# Reshaping a nanobody against an HTH family transcriptional regulator

How does a binder grip a surface where oily side chains lie among charged ones? Covering a nonpolar group is usually rewarding, but covering a charge strips away water that a new partner must replace. Our target, an HTH family transcriptional regulator protein, poses this problem across a site built from strands, loops and helices.

Target sequence: MSAKKSFRPKILQTIRQANDNGDAAAAFYEDRRKWAEYLVAMPGLSDRAFRVGYWLSRRMNGDDKCCWYSVPGIAERMGKSERSIRYGIAELRERNVLIVIEEKGKQNCYFLHAPFM

Starting nanobody: QVQLVESVGGLVQPGDSLRLSCAASGPYLSLSETAWFRQVPGKEREFVSHIIVVGYARYADSVEGRFTISRDSAKRTVYLQMNTLAPEDTAAYYCAAAPKYDDGYYLPDAYDSWGQGTLVTVSS

Predicted structure:
């Protein structure tokens, strides 16, 4: 069994290297705003998926551009069942507006995606 | 159909740097993932690096620390900065793209679109 070293630290380091300057942080907050509007206008997106996506988006910042949460953690904080959270996340992934990086034994990492990003 | 066009590669000496670009064109397609692969004649394509649309990147062990992938969303272009090149980096380099991120990012089957490839030769 190989050790799973520093997946999250390496990812964070890579993100910051790819973001050349502080202007990238300001651009992220504008993109996050546009992302929410994109979801509001998306035909057929469930209210559940929108709520989960919006909740996650507000936990992201311009330096990391992502957030980490377990499904149980999200469920507890939103007052919803884990099943409801999983369905919301699955819908967002299917519509390609949320990228989820899963690693065994670790919290999921969530990223926003949209055509303008 | 999304089309990917790589920049011209080159012939360089050991220790040199070279930057490749991959420009996407055609009908708009939301691309979550763009990658670089390379191929030595007679061998299968091997993963070099990928970048997720939000600037998240991974590298093959053989290139980590020497290569850097980056993205310019406005130009729909991905770059591969290759530093400290060595003869073992000699290969045809291909860019590839997919509309959705896939945990199997290191496998060619994860990608829907491919460039024609560009040759990078590092003299021995």
């Amino acid at each position: 069994m190989s050790a799973k070293k520093s997946f999250r630290p390496k990812i964070l380091q890579t993100i910051r290297q790819a973001n050349d300057n502080g202007d990238a942080a300001a651009a992220f907050y504008e993109d996050r705003r546009k992302w929410a509007e994109y979801l509001v206008a998306m035909p057929g997106l469930s209210d559940r998926a929108f709520r989960v996506g919006y909740w996650l988006s507000r936990r992201m910042n311009g330096d990391d551009k992502c957030c980490w949460y377990s499904v149980p953690g999200i469920a507890e904080r939103m007052g919803k069942s884990e099943r409801s959270i999983r369905y919301g996340i699955a819908e967002l992934r299917e519509r390609n507006v949320l990228i989820v990086i899963e690693e065994k034994g670790k919290q999921n990492c969530y990223f926003l995606h949209a055509p303008f990003m | 159909q999304v089309q990917l066009v790589e920049s011209v590669g080159g012939l360089v000496q050991p220790g040199d740097s070279l930057r490749l670009s991959c420009a996407a064109s055609g009908p708009y397609l939301s691309l979550s993932e763009t990658a670089w692969f390379r191929q030595v004649p007679g061998k299968e394509r091997e993963f070099v690096s990928h970048i997720i649309v939000v600037g998240y990147a991974r590298y093959a062990d053989s290139v980590e620390g020497r290569f850097t992938i980056s993205r310019d969303s406005a130009k729909r272009t991905v770059y591969l900065q290759m530093n400290t090149l060595a003869p073992e980096d000699t290969a045809a380099y291909y860019c590839a793209a997919a509309p959705k991120y896939d945990d199997g990012y290191y496998l060619p089957d994860a990608y829907d679109s491919w460039g024609q490839g560009t040759l990078v030769t590092v003299s021995s």

All structures and outcomes here are computed, with each verdict drawn from how a predicted interface scores, and none is measured. Residues are numbered sequentially along each chain, without an antibody scheme. Every substitution is in the binder, and each candidate is compared with its parent, the best design so far.

## Arg58→Ala

What happens if Arg58 in CDR2 is cut back to alanine?

Prediction: The candidate ranks worse. Arg58 only grazes target Ile101, yet without it the model cannot place the binder reliably. That faint contact hardly explains the loss, so the arginine's reach or charge may matter in some other way.

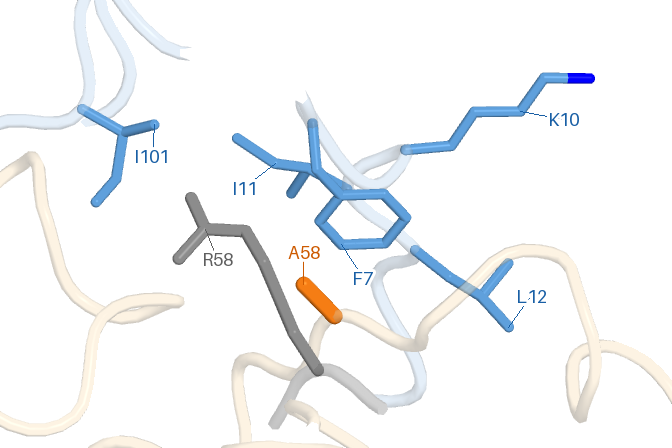
Arg58→Ala near target Lys10, Ile11 and Ile101, with the old side chain gray, the new one orange and target residues blue. Throughout, dashed lines are the polar contacts of just the one model drawn; a bond that most other predictions lack is treated as absent in the text.

## Ser30→Tyr

How does a large aromatic ring fare in place of Ser30 in CDR1?

Prediction: It is expected to be beneficial, and this candidate becomes the parent. Serine offers a hydrogen bond to target His113. Tyrosine instead bonds to the backbone of target Asn96 and lies against Asn96, His113, Ala114 and Pro115, while binder Ile52 gains contact with target Ile101. A broad ring with a polar tip seems well suited to bridging these two target loops.

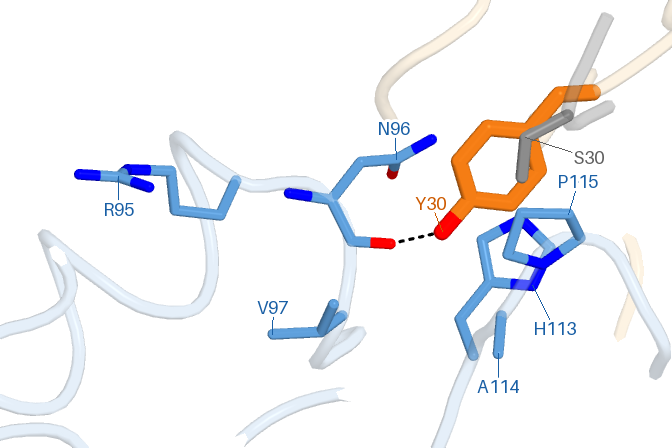
Ser30→Tyr with target Asn96, His113, Ala114 and Pro115.

## Ile52→Lys

Can lysine stand in for Ile52 in CDR2?

Prediction: The candidate scores far below the parent. Ile52 rests on target Ile99 and Ile101, two nonpolar strand residues, and with lysine no dependable pose emerges. A charge probably pays for losing water here and finds no partner in return.

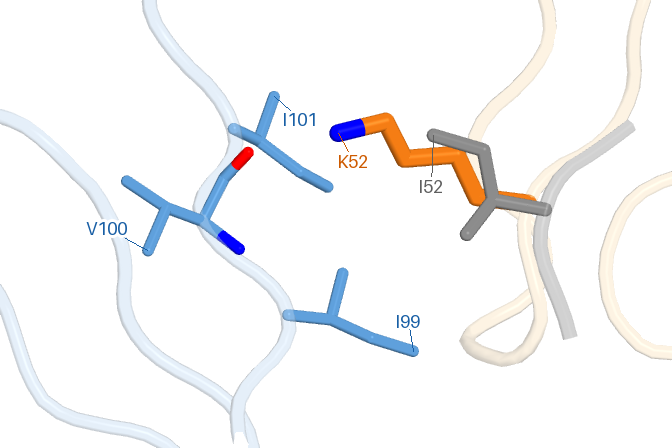
Ile52→Lys laid onto the parent's pose, with target Ile99, Val100 and Ile101.

## Leu31→Ile + Ser32→Asp + Tyr101→Phe

What follows from two substitutions in CDR1 and the removal of a hydroxyl in CDR3?

Prediction: The set is expected to be strongly deleterious, and the pose becomes uncertain. In the parent, Ser32 hydrogen-bonds to target Asn96 and His113, whereas Leu31 merely brushes His113 and Tyr101 skims target Arg93, Ile99 and Val100. Losing the serine's donor group is a plausible cause, but the three effects cannot be separated.

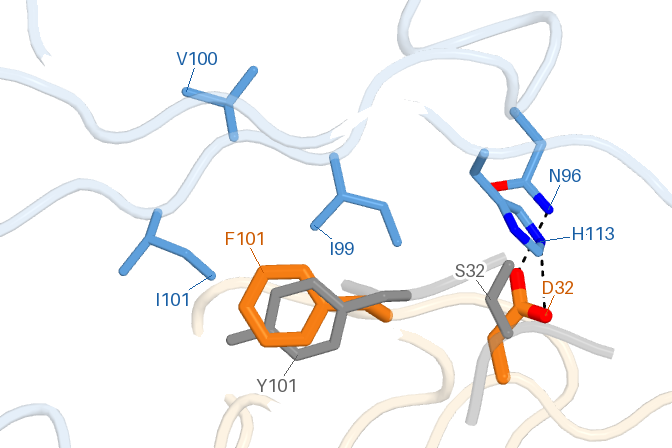
Ser32→Asp and Tyr101→Phe with target Asn96, Ile99, Val100 and His113.

## Lys100→Arg

Is one positive side chain as good as another at CDR3 position 100?

Prediction: Arginine ranks worse in this parent. Lysine forms a salt bridge with target Glu94 and leans on Glu94 and Asn96. Arginine keeps that packing, but the pose shifts and the bridge gives way to hydrogen bonds with the backbone of target Arg93 and Glu94. That exchange may be a poor one.

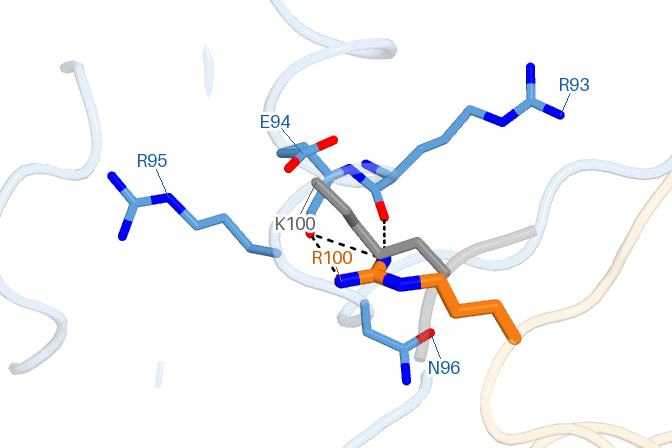
Lys100→Arg with target Arg93, Glu94 and Asn96.

## Tyr30→Thr + Ile52→Glu + Gly55→Met

Suppose CDR1 gives up a ring while CDR2 gains an acid and a methionine?

Prediction: The result falls far below the parent, with no settled pose. Threonine cannot match Tyr30's reach from target Asn96 to Pro115, and glutamate brings charge to the spot facing target Ile99 and Ile101. Methionine adds bulk where Gly55 just meets target Thr14 and Ile15. Any of these could contribute.

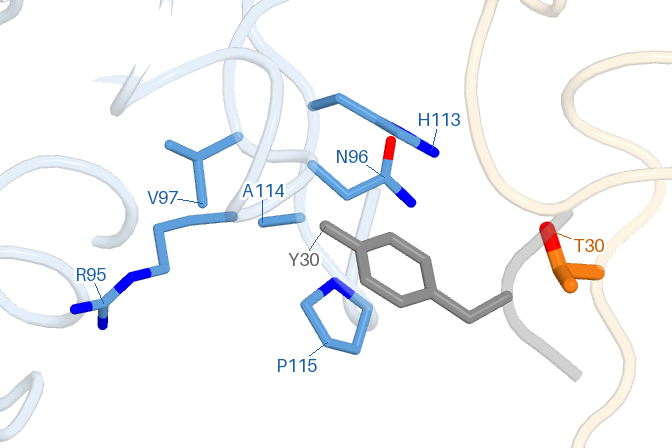
Tyr30→Thr laid onto the parent's pose, with target Asn96, His113 and Pro115.

## Tyr30→Asp + Leu31→Asn + Val53→Ser

How do small polar residues serve at these CDR1 and CDR2 positions?

Prediction: They rank far worse, and the binder's placement is unresolved. Tyr30, Leu31 and Val53 all meet target His113 in the parent, though Leu31 does so only lightly. Together the substitutions probably remove too much of the nonpolar cover around that histidine.

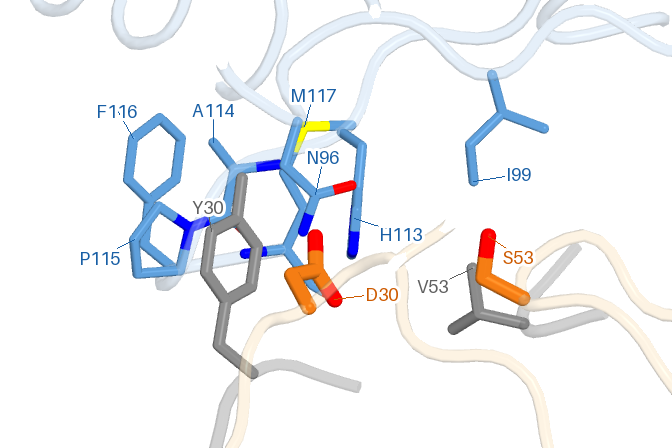
Tyr30→Asp and Val53→Ser laid onto the parent's pose, with target Asn96, Ile99, His113 and Pro115.

## Arg58→Lys

Does keeping the charge suffice at CDR2 position 58?

Prediction: Lysine scores far below arginine. In the current parent, Arg58 forms a salt bridge with target Glu103, but the lysine version has no trustworthy pose. The length and flat, multi-donor tip of arginine may count as much as its charge.

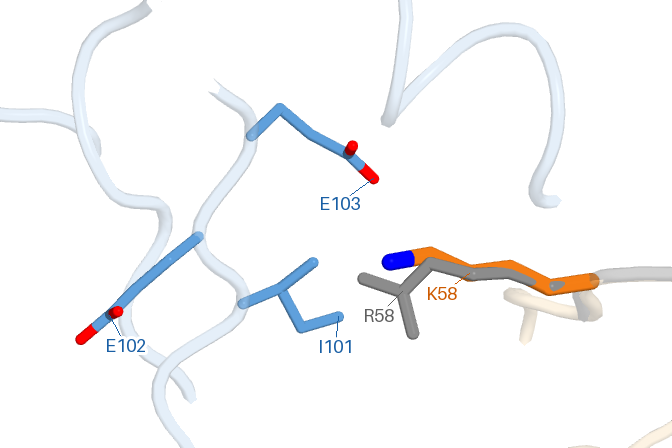
Arg58→Lys laid onto the parent's pose, with target Ile101, Glu102 and Glu103.

## Arg58→Tyr

And what about an aromatic side chain at the same position?

Prediction: Tyrosine is expected to be strongly deleterious. It cannot form the salt bridge with target Glu103, and no convincing complex appears. With alanine, lysine and tyrosine all below arginine, neither bulk nor charge alone seems sufficient.

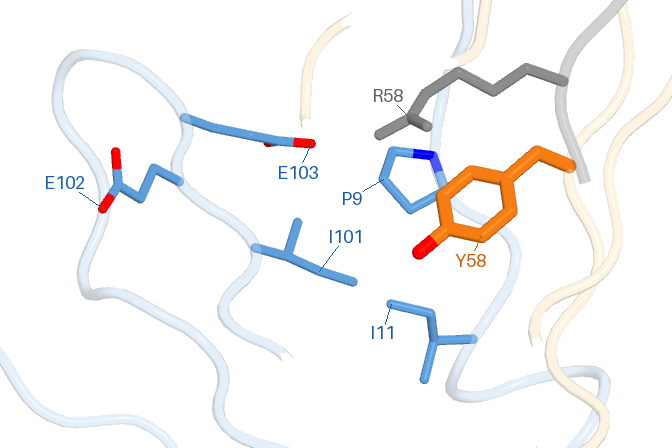
Arg58→Tyr with target Ile11, Ile101 and Glu103.

## Ser32→Thr + Ile52→Glu + Tyr56→Asn

What if an extra methyl in CDR1 accompanies two polar replacements in CDR2?

Prediction: This candidate ranks far worse and lacks a reliable pose. The parent's Tyr56 covers target Ile11, Thr14, Ile15 and Ile101 and hydrogen-bonds to Glu103. Shrinking it while charging position 52 probably spoils the nonpolar contact around target Ile101. Whether threonine could keep Ser32's bonds to target Asn96 and His113 remains open.

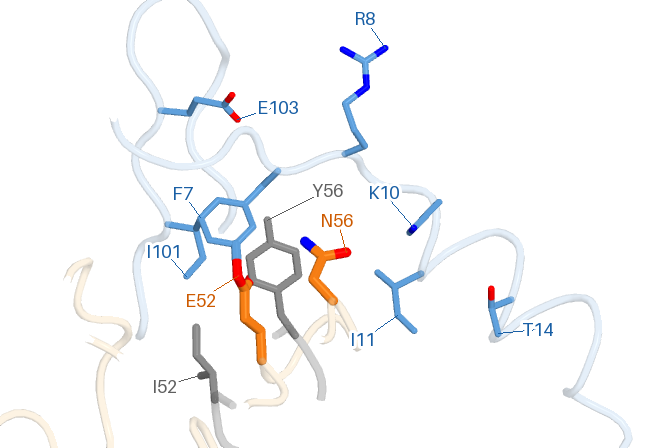
Tyr56→Asn and Ile52→Glu with target Ile11, Thr14, Ile101 and Glu103.

## Tyr56→Gln

Can glutamine take over from Tyr56 when nothing else changes?

Prediction: The score drops far below the parent's, and the docking becomes uncertain. Glutamine could in principle donate a hydrogen bond to target Glu103, but it has no ring to spread across target Ile11, Ile15 and Ile101. That broad surface appears important.

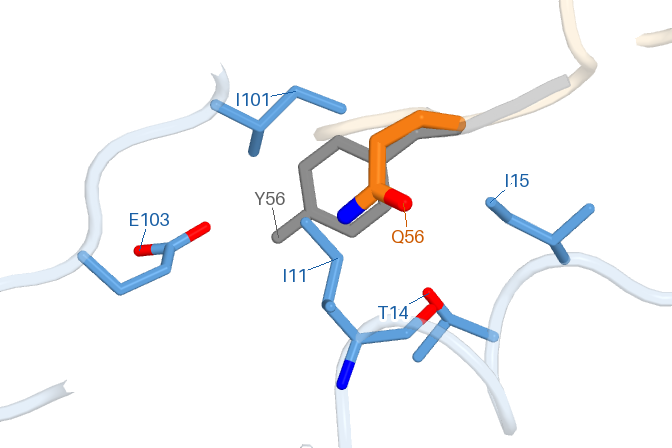
Tyr56→Gln laid onto the parent's pose, with target Ile11, Ile15, Ile101 and Glu103.

## Tyr30→Ser + Lys100→Phe + Gly104→Arg

How does the binder respond to serine back in CDR1, with phenylalanine and arginine in CDR3?

Prediction: The combination is expected to be strongly deleterious, leaving no clear pose. It surrenders Tyr30's packing around target His113 and Lys100's salt bridge to target Glu94. Gly104 has no consistent target contact, so arginine's part is unknown. Serine already ranks below tyrosine at position 30, though it need not explain the whole drop.

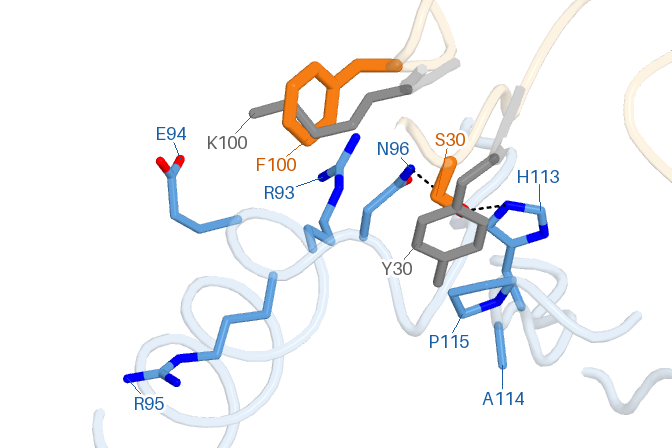
Tyr30→Ser and Lys100→Phe with target Glu94, Asn96, His113 and Pro115.

## Tyr30→Phe + Ile52→Phe + Gly55→Phe

What do three phenylalanines do across CDR1 and CDR2?

Prediction: They score below the parent. Phe30 keeps tyrosine's packing but loses the hydrogen bond to target Asn96. In a shifted pose, Phe52 touches target Ile101 and Phe111 instead of Ile99 and Ile101, and Phe55 meets target Lys65.

Binder Tyr56 leaves target Ile11 and Ile101 for Leu12, Phe111 and the backbone of Asp64, while binder Val54 loses target Phe111. The site seems able to accommodate these rings, at a cost we cannot assign to any one of them.

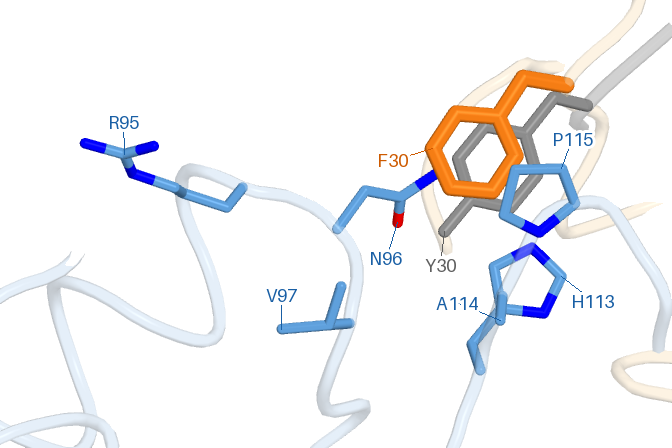
Tyr30→Phe with target Asn96, His113, Ala114 and Pro115.

## Ser32→Val + Ile52→Val + Tyr101→Lys

Consider valines in CDR1 and CDR2 with a lysine in CDR3: how do they compare?

Prediction: They rank far worse, with no dependable placement. Val32 lacks the hydroxyl that bonds to target Asn96 and His113, and Val52 offers less surface to target Ile99 and Ile101. Lysine puts a positive charge where the tyrosine skims target Arg93. Each is a possible cause.

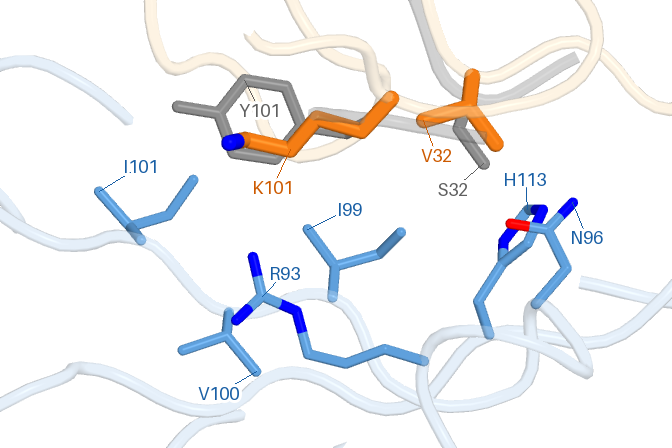
Ser32→Val and Tyr101→Lys with target Arg93, Asn96, Ile99 and His113.

## Val54→Pro + Tyr56→Leu + Lys100→Gln

What comes of proline and leucine in CDR2 alongside a neutral amide in CDR3?

Prediction: The candidate lands far below the parent, and its pose is undetermined. Proline constrains the backbone where Val54 meets target Phe111. Leucine cannot make Tyr56's hydrogen bond to target Glu103, and glutamine cannot form a salt bridge with target Glu94. Their individual costs remain hidden.

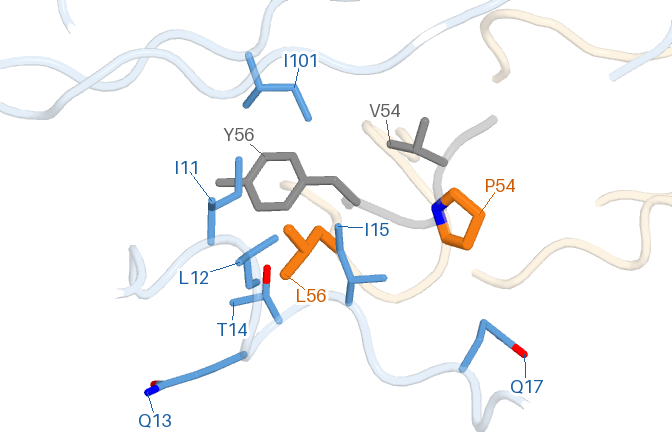
Tyr56→Leu and Val54→Pro laid onto the parent's pose, with target Ile11, Thr14, Ile15 and Ile101.

## Gly55→Met

What does methionine do by itself at CDR2 position 55?

Prediction: It is expected to be strongly deleterious. Glycine lightly meets target Thr14 and Ile15, whereas methionine reaches target Arg16 and Phe111 in a shifted pose. Binder Tyr101 gains target Ile99, but Ser32 loses its bond to target Asn96, and Tyr56 loses target Ile11 and Ile15. The new contacts apparently fail to repay those displaced.

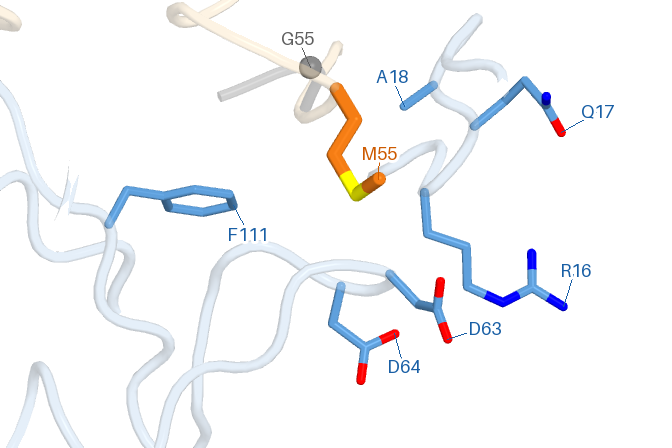
Gly55→Met with target Arg16, Asp64 and Phe111, the old binder laid onto the new pose.

## Val54→Tyr + Lys100→Arg + Asp103→Asn

How does a new ring in CDR2 fare together with arginine and asparagine in CDR3?

Prediction: The trio scores above the parent and replaces it. The pose shifts, and where Val54 touches target Phe111, tyrosine reaches target Phe28, Lys65 and Met117 and hydrogen-bonds to Asp31. Arg100 keeps the salt bridge with target Glu94 and bonds to its backbone too. Asn103 gives up aspartate's salt bridge with target Arg93, but replaces a like-charge encounter with target Glu102 by hydrogen bonds to Glu102 and the backbone of Val100.

Binder Val53 gains target Ile99 and Phe111, while Ile52 loses Ile99. Tyr56 trades target Ile101 and Glu103 for the backbone of Asp64. Since Lys100→Arg alone ranks worse, the gain probably depends on one or both of its companions.

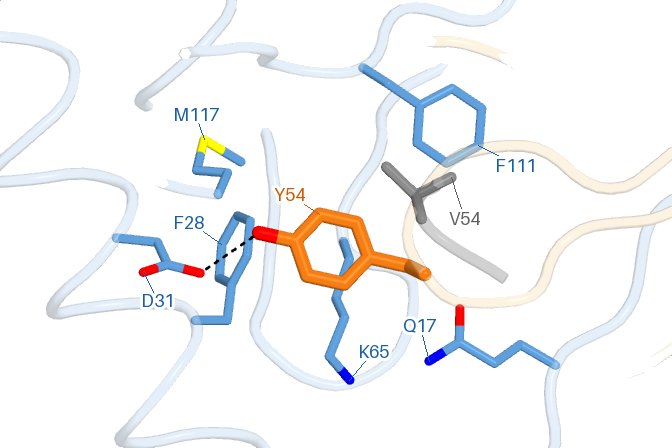
Val54→Tyr with target Phe28, Asp31, Lys65 and Met117, the old binder laid onto the new pose.

## Pro99→Glu

What happens when Pro99 in CDR3 becomes glutamate?

Prediction: The substitution is expected to be beneficial and is kept. Both residues make a backbone hydrogen bond to target Asn96, so local contacts do not explain the gain. Elsewhere, binder Ser32 now touches target Ile99, and framework Phe47 and CDR3 Tyr106 reach target Phe7. Removing proline's constraint may let the binder settle differently.

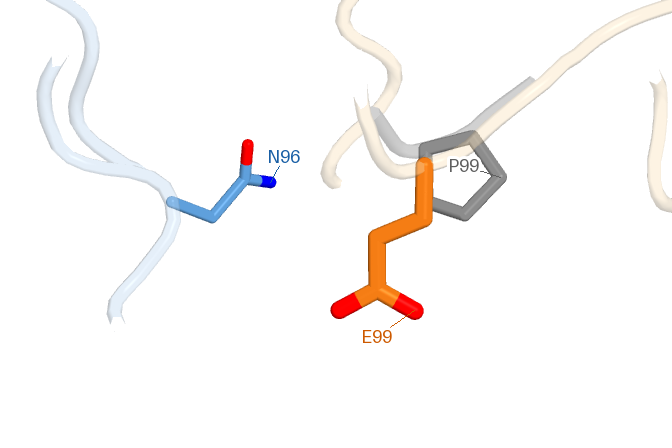
Pro99→Glu with target Asn96.

## What this target asks of a binder

The best design carries Ser30→Tyr + Val54→Tyr + Pro99→Glu + Lys100→Arg + Asp103→Asn. It ranks far better than the start, with a confidently predicted interface.

Final nanobody: QVQLVESVGGLVQPGDSLRLSCAASGPYLYLSETAWFRQVPGKEREFVSHIIVYGYARYADSVEGRFTISRDSAKRTVYLQMNTLAPEDTAAYYCAAAERYDNGYYLPDAYDSWGQGTLVTVSS

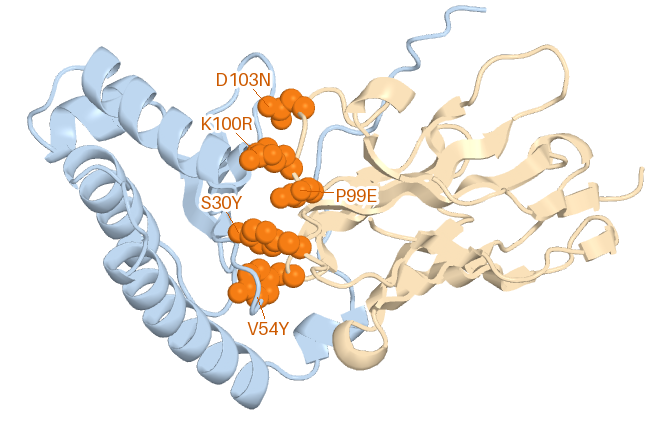
The final complex, with the target pale blue, the binder pale orange and side chains that differ from the start shown as orange spheres.

The predictions favor aromatic rings with polar tips. Binder Tyr30 bridges target Asn96 and the His113 loop, and Tyr56 covers target Ile11 and Phe111 while bonding to the backbone of Asp64. Tyr54 reaches target Phe28 and Asp31, although its benefit is seen only in combination.

Nearby, the models favor nonpolar residues at binder positions 52 and 53, over target Ile99 and Phe111. They retain Ser32 for hydrogen bonds to target Asn96 and His113, and Arg58 for the salt bridge to target Glu103. Gly55 and Ala57 bond backbone to backbone with target Thr14 and Leu12.

In CDR3, the preferred design has glutamate in place of proline at 99, Arg100 against target Glu94, Tyr101 across target Ile99 to Ile101, and neutral Asn103 beside target Glu102. The support for Arg100 and Asn103 comes only from their combination with Tyr54.

The predictions argue against charge at binder position 52, bulk at 55, small replacements for the tyrosines at 30 and 56, and the assumption that lysine and arginine are interchangeable.